The target was an ANTAR domain-containing protein from Streptomyces.

Target sequence: MPDNDELVQKVAALEEEVDQLRRALASRAEIDQAMGAVAAVCRMSPEHSWDVLRQVSQHTNIKLREVAQHVMRWVVTGRLPDEIRPAMRAALLRTRHRARHGAAPGLGAEPGSCAGPDRGAGSGDGREPAAQEA

Starting binder sequence: SEKEKEIILFMFEQAKIFAKHEDPETRDAAKHFVEIVRENFEKYSVNFYIAYFKVIVLLYERYLANQ

In silico complex, binder last:
């Protein structure tokens, strides 16, 4: 028969496993949201949107979850942190180049909506006002 | 789950309406969303589809503000 100490240890281990699963699910949810945002703003396939996020994370050495959080704020505010913005622009260009050579025969469609971190095309994105929260 | 499928289908129906909209940006994003749902209905999480659809709505709101 298992004694009470063994049952207590099993419950603690299960609780830790549940917490790890909750954290993983939350991180995946944020990444999935950012994939949708990139796909919509940039007119990319979901697979290419994932490639963009991965490239930004690898180039900046910022965790993918944090990149996703920055992307979601960017969709609303039009602003990306300076540490992320060059990597995002480069990843978009590189991924579009790849898609163009594998998909379309050089259509003249402009990738203008996501050429910069600004989705509000007519107005300045106000590059200045820095978010001070970490 | 059945609830998540219902949410995706609701957004799909709304996106088909936006796909006929006069604003090229809203229309093109909505058309793209419709095709993604048709080709990949259960492949991506509901969070992916919700975030995409929110951008369509934001594009539409921007268009209205500029009219």
């Amino acid at each position: 028969m298992p004694d009470n100490d063994e049952l207590v240890q099993k419950v603690a281990a299960l609780e830790e496993e549940v917490d790890q699963l909750r954290r993983a699910l939350a991180s995946r949810a944020e990444i999935d949201q950012a994939m949708g945002a990139v796909a919509a703003v940039c007119r990319m396939s979901p697979e290419h949107s994932w490639d963009v996020l991965r490239q930004v994370s690898q180039h900046t050495n910022i965790k993918l979850r944090e990149v996703a959080q920055h992307v979601m704020r960017w969709v609303v505010t039009g602003r990306l942190p300076d540490e992320i913005r060059p990597a995002m622009r480069a990843a978009l260009l590189r991924t579009r180049h790849r898609a163009r050579h594998g998909a379309a025969p050089g259509l003249g469609a402009e990738p203008g909506s996501c050429a910069g971190p600004d989705r509000g095309a007519g107005s300045g994105d106000g590059r200045e006002p820095a978010a001070q929260e970490a | 789950s059945e609830k998540e499928k219902e949410i995706i289908l609701f957004m799909f129906e709304q996106a088909k309406i936006f796909a006929k909209h006069e604003d090229p940006e809203t229309r093109d994003a909505a058309k793209h969303f419709v095709e993604i749902v048709r080709e990949n209905f259960e492949k991506y999480s509901v969070n992916f589809y919700i975030a995409y659809f929110k951008v369509i709505v934001l594009l539409y709101e921007r268009y209205l503000a500029n009219q």

All structures and outcomes described here are a model's predictions, plausible but never checked by measurement.

The binder with F48L was predicted to be a comparable hit to the starting design, which remained the baseline. In the binder's third helix, F48 had rested against target M35, G36, A39 and P46. Leucine gave up A39 and reached target D32, while the binder shifted and picked up contacts near the target's N-terminus. A fairly large aliphatic side chain seemed able to stand in for the ring, perhaps helped by those new contacts.

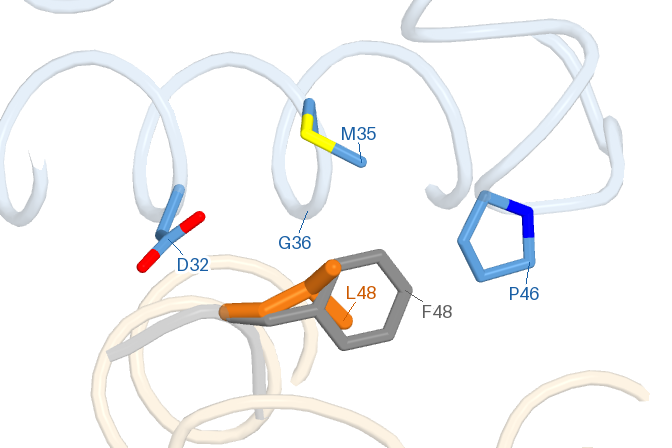
F48L with target D32, M35, G36 and P46, showing the old side chain in gray, the new one in orange and target residues in blue. Dashes in these pictures mark polar contacts in a single prediction; the text goes by what most predictions agree on, which may be fewer bonds.

Under F48A, predicted affinity fell sharply. Alanine touched only target D32, leaving the patch around M35 and P46, and binder E25 lost its salt bridge to target R43 as the pose moved. Read beside the leucine variant, this suggested that position 48 needed hydrophobic bulk, though not necessarily an aromatic ring.

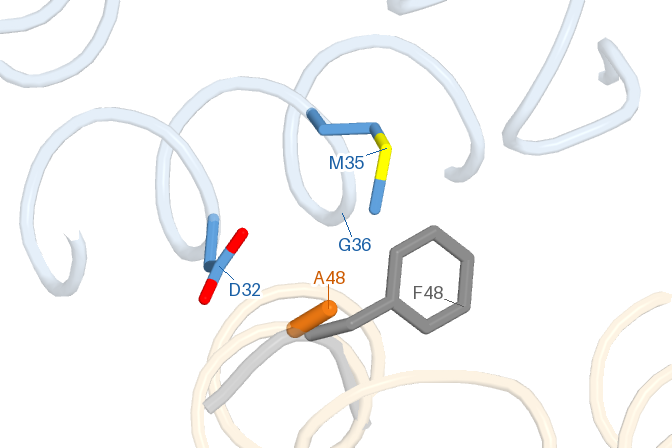
F48A with target D32, M35 and G36.

The variant combining I36L and L58K was predicted to bind worse than the baseline. In the binder's second helix, L36 met target P46 just as isoleucine had. In the third, K58 settled against target V75, which leucine had only grazed. A charge beside a nonpolar valine may have been costly, as may the altered branching at position 36, but the pair could not be separated.

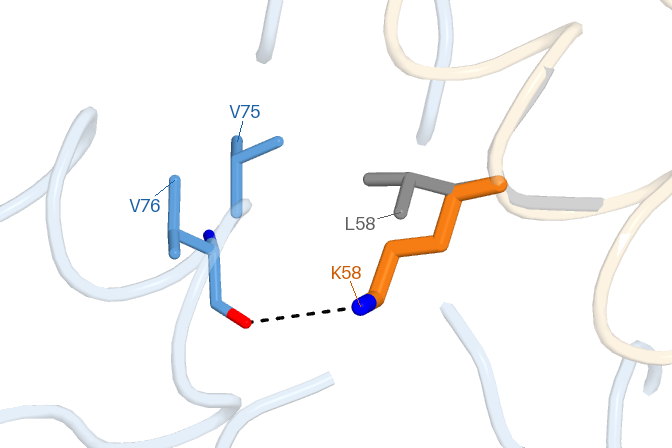
L58K with target V75 and V76.

The binder with Y52V and L58K was modelled as a far weaker hit than the baseline. Y52, in the third helix, had covered target G36, A39 and A40, and the shorter valine no longer reached A39. Binder K58 hydrogen-bonded to the backbone of target V75 in a shifted pose. Glycine and alanine leave a helix face low and open to a broad ring, so losing the tyrosine was a plausible cause, although this variant alone could not show it.

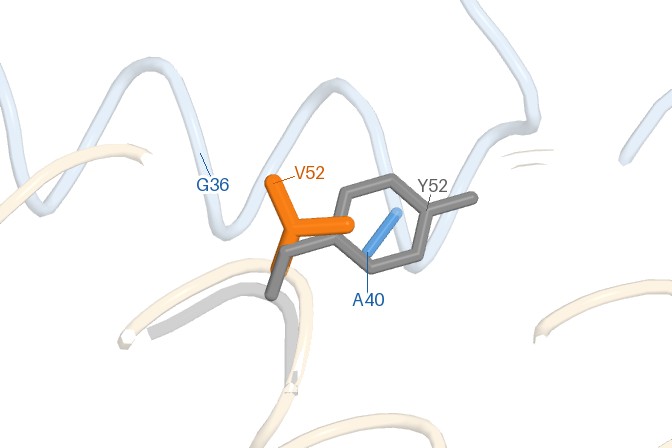
Y52V with target G36 and A40.

Under N47T, computed affinity held steady. N47, near the start of the binder's third helix, had lain against target A29 and Q33, whereas threonine lay against D32 and Q33. One small polar residue apparently served as well as another, and the baseline kept asparagine.

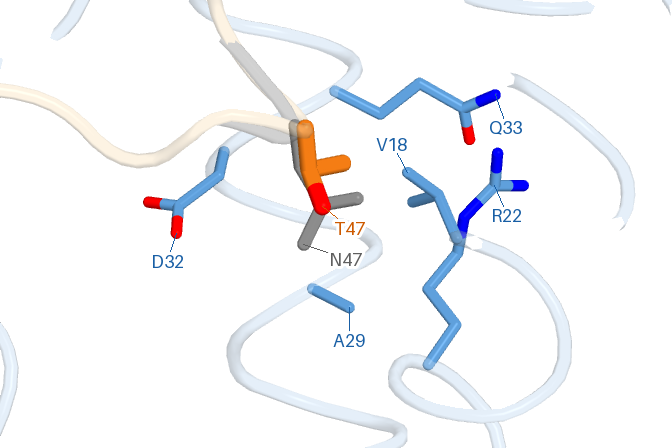
N47T with target V18, R22, A29, D32 and Q33.

As for Y52V on its own, the variant was predicted to bind far worse. Where tyrosine had spanned target G36, A39 and A40, there were now no reliable contacts to read, because the binder could not be placed with confidence. The substitution was therefore damaging even without L58K, probably because a short, branched side chain could not fill the ring's space.

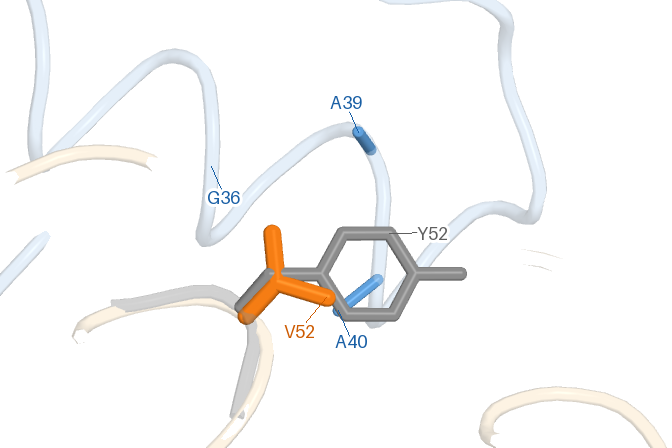
Y52V laid onto the baseline's pose, with target G36, A39 and A40.

The binder with E25S came out as a comparable hit in the predictions, and the baseline was unchanged. E25, in the second helix, had held target R43 through both a salt bridge and a backbone hydrogen bond. Serine kept only the backbone bond, which implied that this salt bridge added little, as is common for charge pairs open to water.

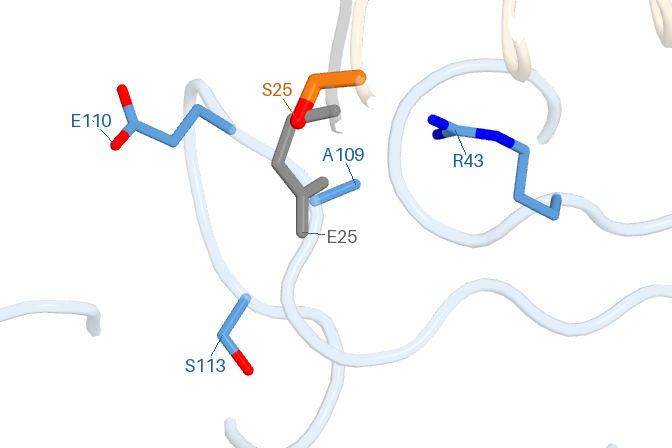
E25S with target R43, A109, E110 and S113.

Under A29F, predicted affinity dropped steeply. Alanine in the binder's second helix had only brushed target R43. Phenylalanine pressed against target A40 and R43, but the pose moved and binder E25 lost both its links to R43. Since the salt bridge had appeared dispensable, the likelier costs were crowding by the ring and loss of the backbone hydrogen bond.

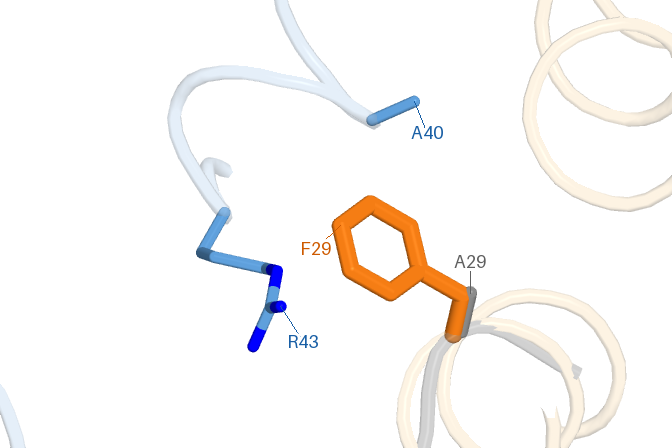
Binder substitution A29F with target A40 and R43.

The N47R variant was expected to bind worse than the baseline. Arginine touched target A29 and Q33, exactly as asparagine had, so the contacts did not explain the decline. Despite the nearby target D32, the new positive charge gained no salt bridge.

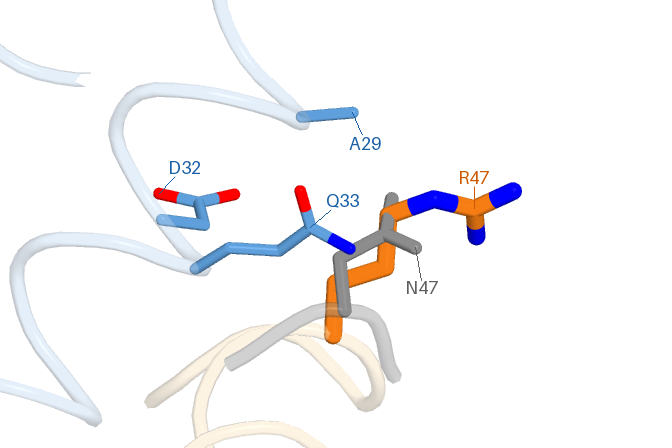
N47R with target A29, D32 and Q33.

The binder with Q14I was predicted to be a weaker hit. Q14, in the first helix, had made no lasting contact with the target. Isoleucine met target K10, V11 and L14, and the binder shifted so that more of its first helix touched target E17 and L21. The added surface brought no benefit, possibly because reaching it strained the fit elsewhere.

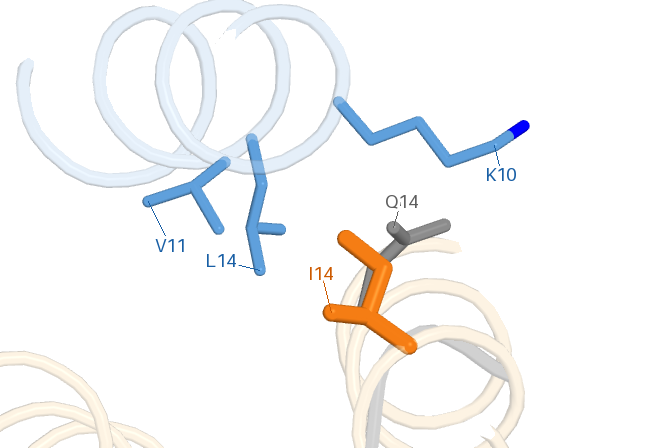
Q14I with target K10, V11 and L14.

Under Y44E, predicted affinity went up, and this variant became the baseline. Position 44 lay in the loop between the binder's second and third helices, where both tyrosine and glutamate leaned on target P46. As the pose adjusted, binder D28 formed a salt bridge with target R43 and binder N40 reached P46. The glutamate made no salt bridge of its own with the target, so the gain may have come from a better seating of the second helix.

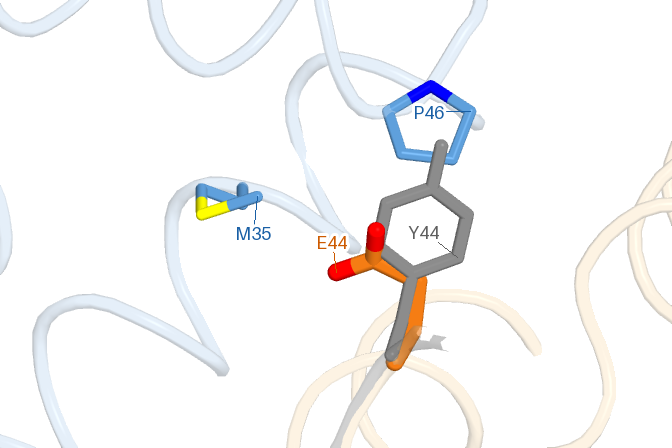
Y44E with target M35 and P46.

The K54E variant was modelled as binding about as well as the new baseline and was not kept. Neither lysine nor glutamate at this third-helix position touched the target consistently, which probably explained why even a charge reversal mattered so little in this pose.

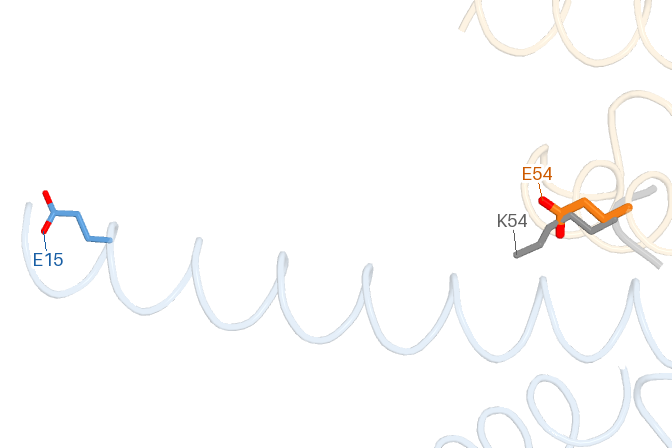
K54E with target E15.

The binder with N40Y and L58F was a stronger predicted hit, and both substitutions joined Y44E in the baseline. In the second helix, tyrosine kept asparagine's contact with target P46 and extended to E47, which it both touched and hydrogen-bonded. Tyrosine suits such a site, offering a ring to proline and a hydroxyl to a polar neighbour. Binder F58 found no stable partner, where leucine had grazed target V75. The contacts thus pointed toward N40Y, but neither substitution was tested alone.

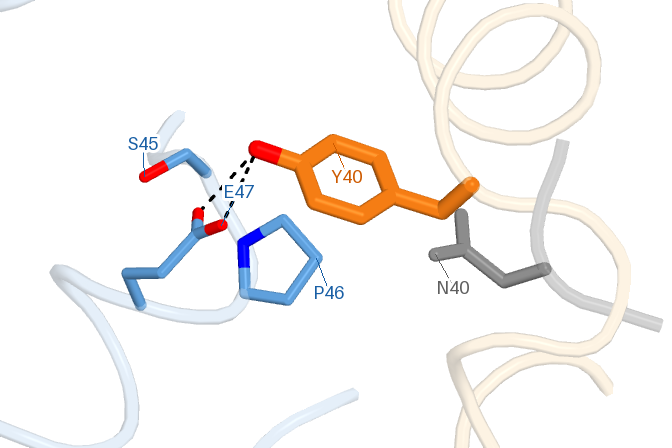
N40Y with target S45, P46 and E47.

Under A51G, computed affinity rose, and the substitution was carried forward. Alanine in the binder's third helix had sat against target Q33 and G36, while glycine only skimmed those residues, A37 and M72. In the shifted pose, binder N47 and K54 hydrogen-bonded to target Q33 and binder I50 packed against it, although binder I36 left target P46. Glycine usually destabilizes a helix, but here removing a methyl group may have let the helices settle closer and brought its neighbours within reach.

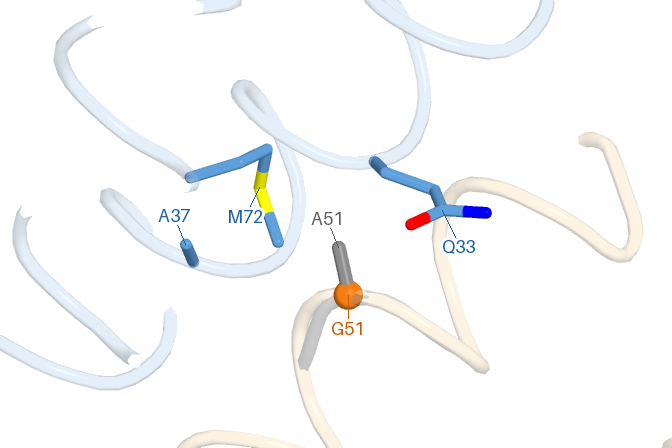
A51G with target Q33, A37 and M72.

For the N47H variant, predicted binding was about the same as the baseline's, and asparagine stayed. Histidine retained target A29 but lost the packing and hydrogen bond with Q33, and binder I50 also let go of Q33. Those contacts were apparently not essential, which cautioned against crediting them with the whole gain from A51G.

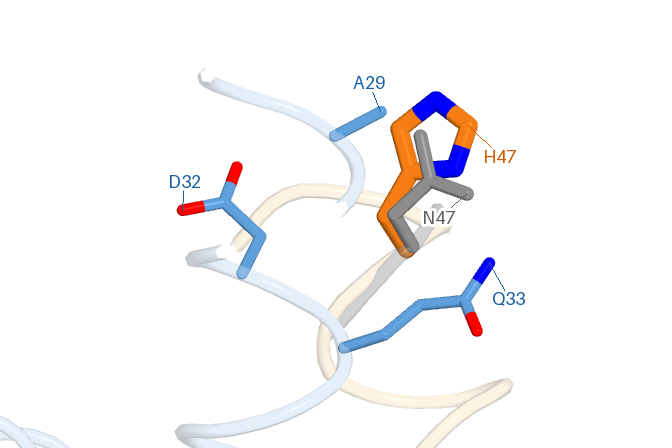
N47H with target A29, D32 and Q33.

The binder with R62K was computed to be a comparable hit and was not adopted. R62, late in the third helix, had formed a salt bridge with target E110, whereas lysine made no persistent contact. E110 lay in a loop, and a charge pair with a possibly mobile segment may have been worth little.

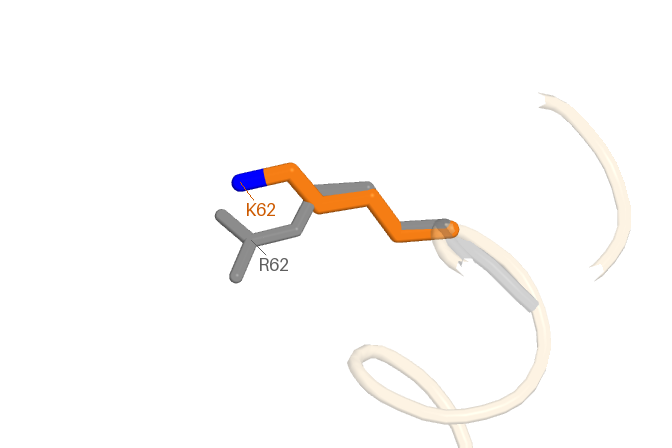
R62K, with no target residue near enough to draw.

Under Y52F, predicted affinity stayed level, and the baseline kept tyrosine. Phenylalanine covered the same target residues, G36, A39 and A40. The pose shifted, so that binder H32 traded packing on target M44 for a hydrogen bond to its backbone, and binder D28 lost its salt bridge to target R43. Binder F58 also left target P111, which it had by then come to touch. Set against Y52V, this suggested that the ring mattered at position 52 and the hydroxyl was optional.

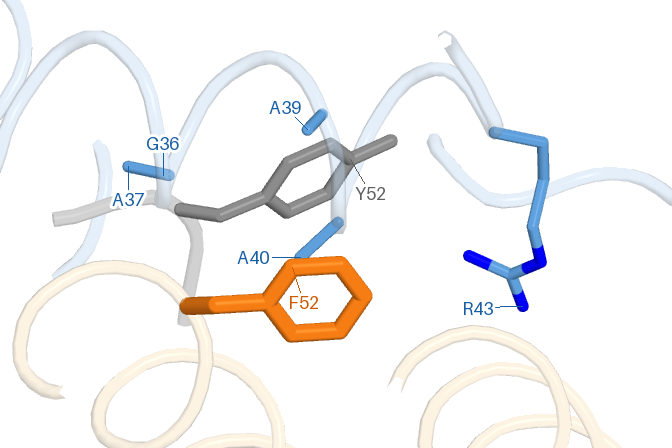
Y52F with target G36, A37, A39, A40 and R43.

The Y49F variant was predicted to bind about the same and was not carried forward. Neither ring at this third-helix position made sustained contact with the target, so removing the hydroxyl presumably left the interface undisturbed.

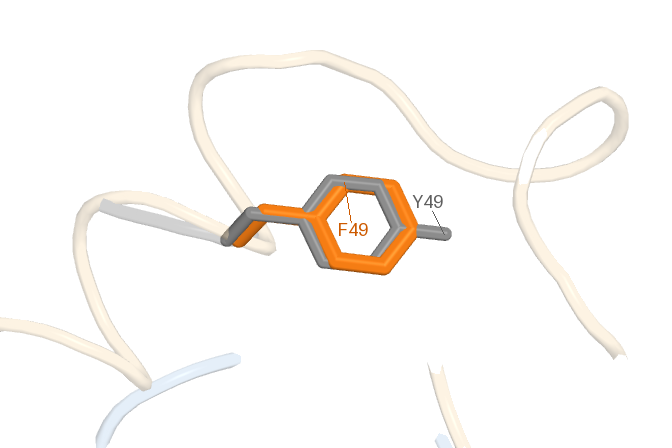
Y49F, with no target residue within drawing range.

The best design overall carried N40Y, Y44E, A51G and L58F. It was predicted to bind far better than the start, and its interface was modelled with confidence.

Final binder sequence: SEKEKEIILFMFEQAKIFAKHEDPETRDAAKHFVEIVREYFEKESVNFYIGYFKVIVFLYERYLANQ

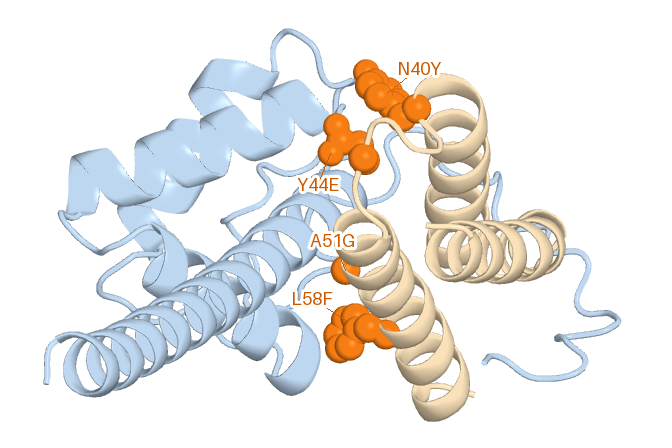
The whole final complex, with the target in pale blue, the binder in pale orange and the side chains that differ from the start as orange spheres.

Taken together, the predictions favored a binder that laid large hydrophobic side chains across the target's helical face at M35, G36, A39 and A40. Binder positions 48 and 52 appeared to carry this interface, with phenylalanine or leucine at 48 and tyrosine or phenylalanine at 52, while binder V55 extended the patch toward target V41. Nearby, small residues were preferred, with glycine ahead of alanine at binder position 51 and alanine far ahead of phenylalanine at 29.

Around that core, the predictions favored glutamate at binder position 44, and tyrosine at 40 facing target P46 and E47, the latter tested only alongside phenylalanine at 58. Binder position 47 accepted asparagine, threonine or histidine, and individual salt bridges to target R43 or E110 seemed dispensable. The changes to avoid in the binder, by these predictions, were above all small side chains at 48 or 52 and a bulky ring at 29, followed by arginine at 47, isoleucine at 14, and the pairing of I36L with L58K.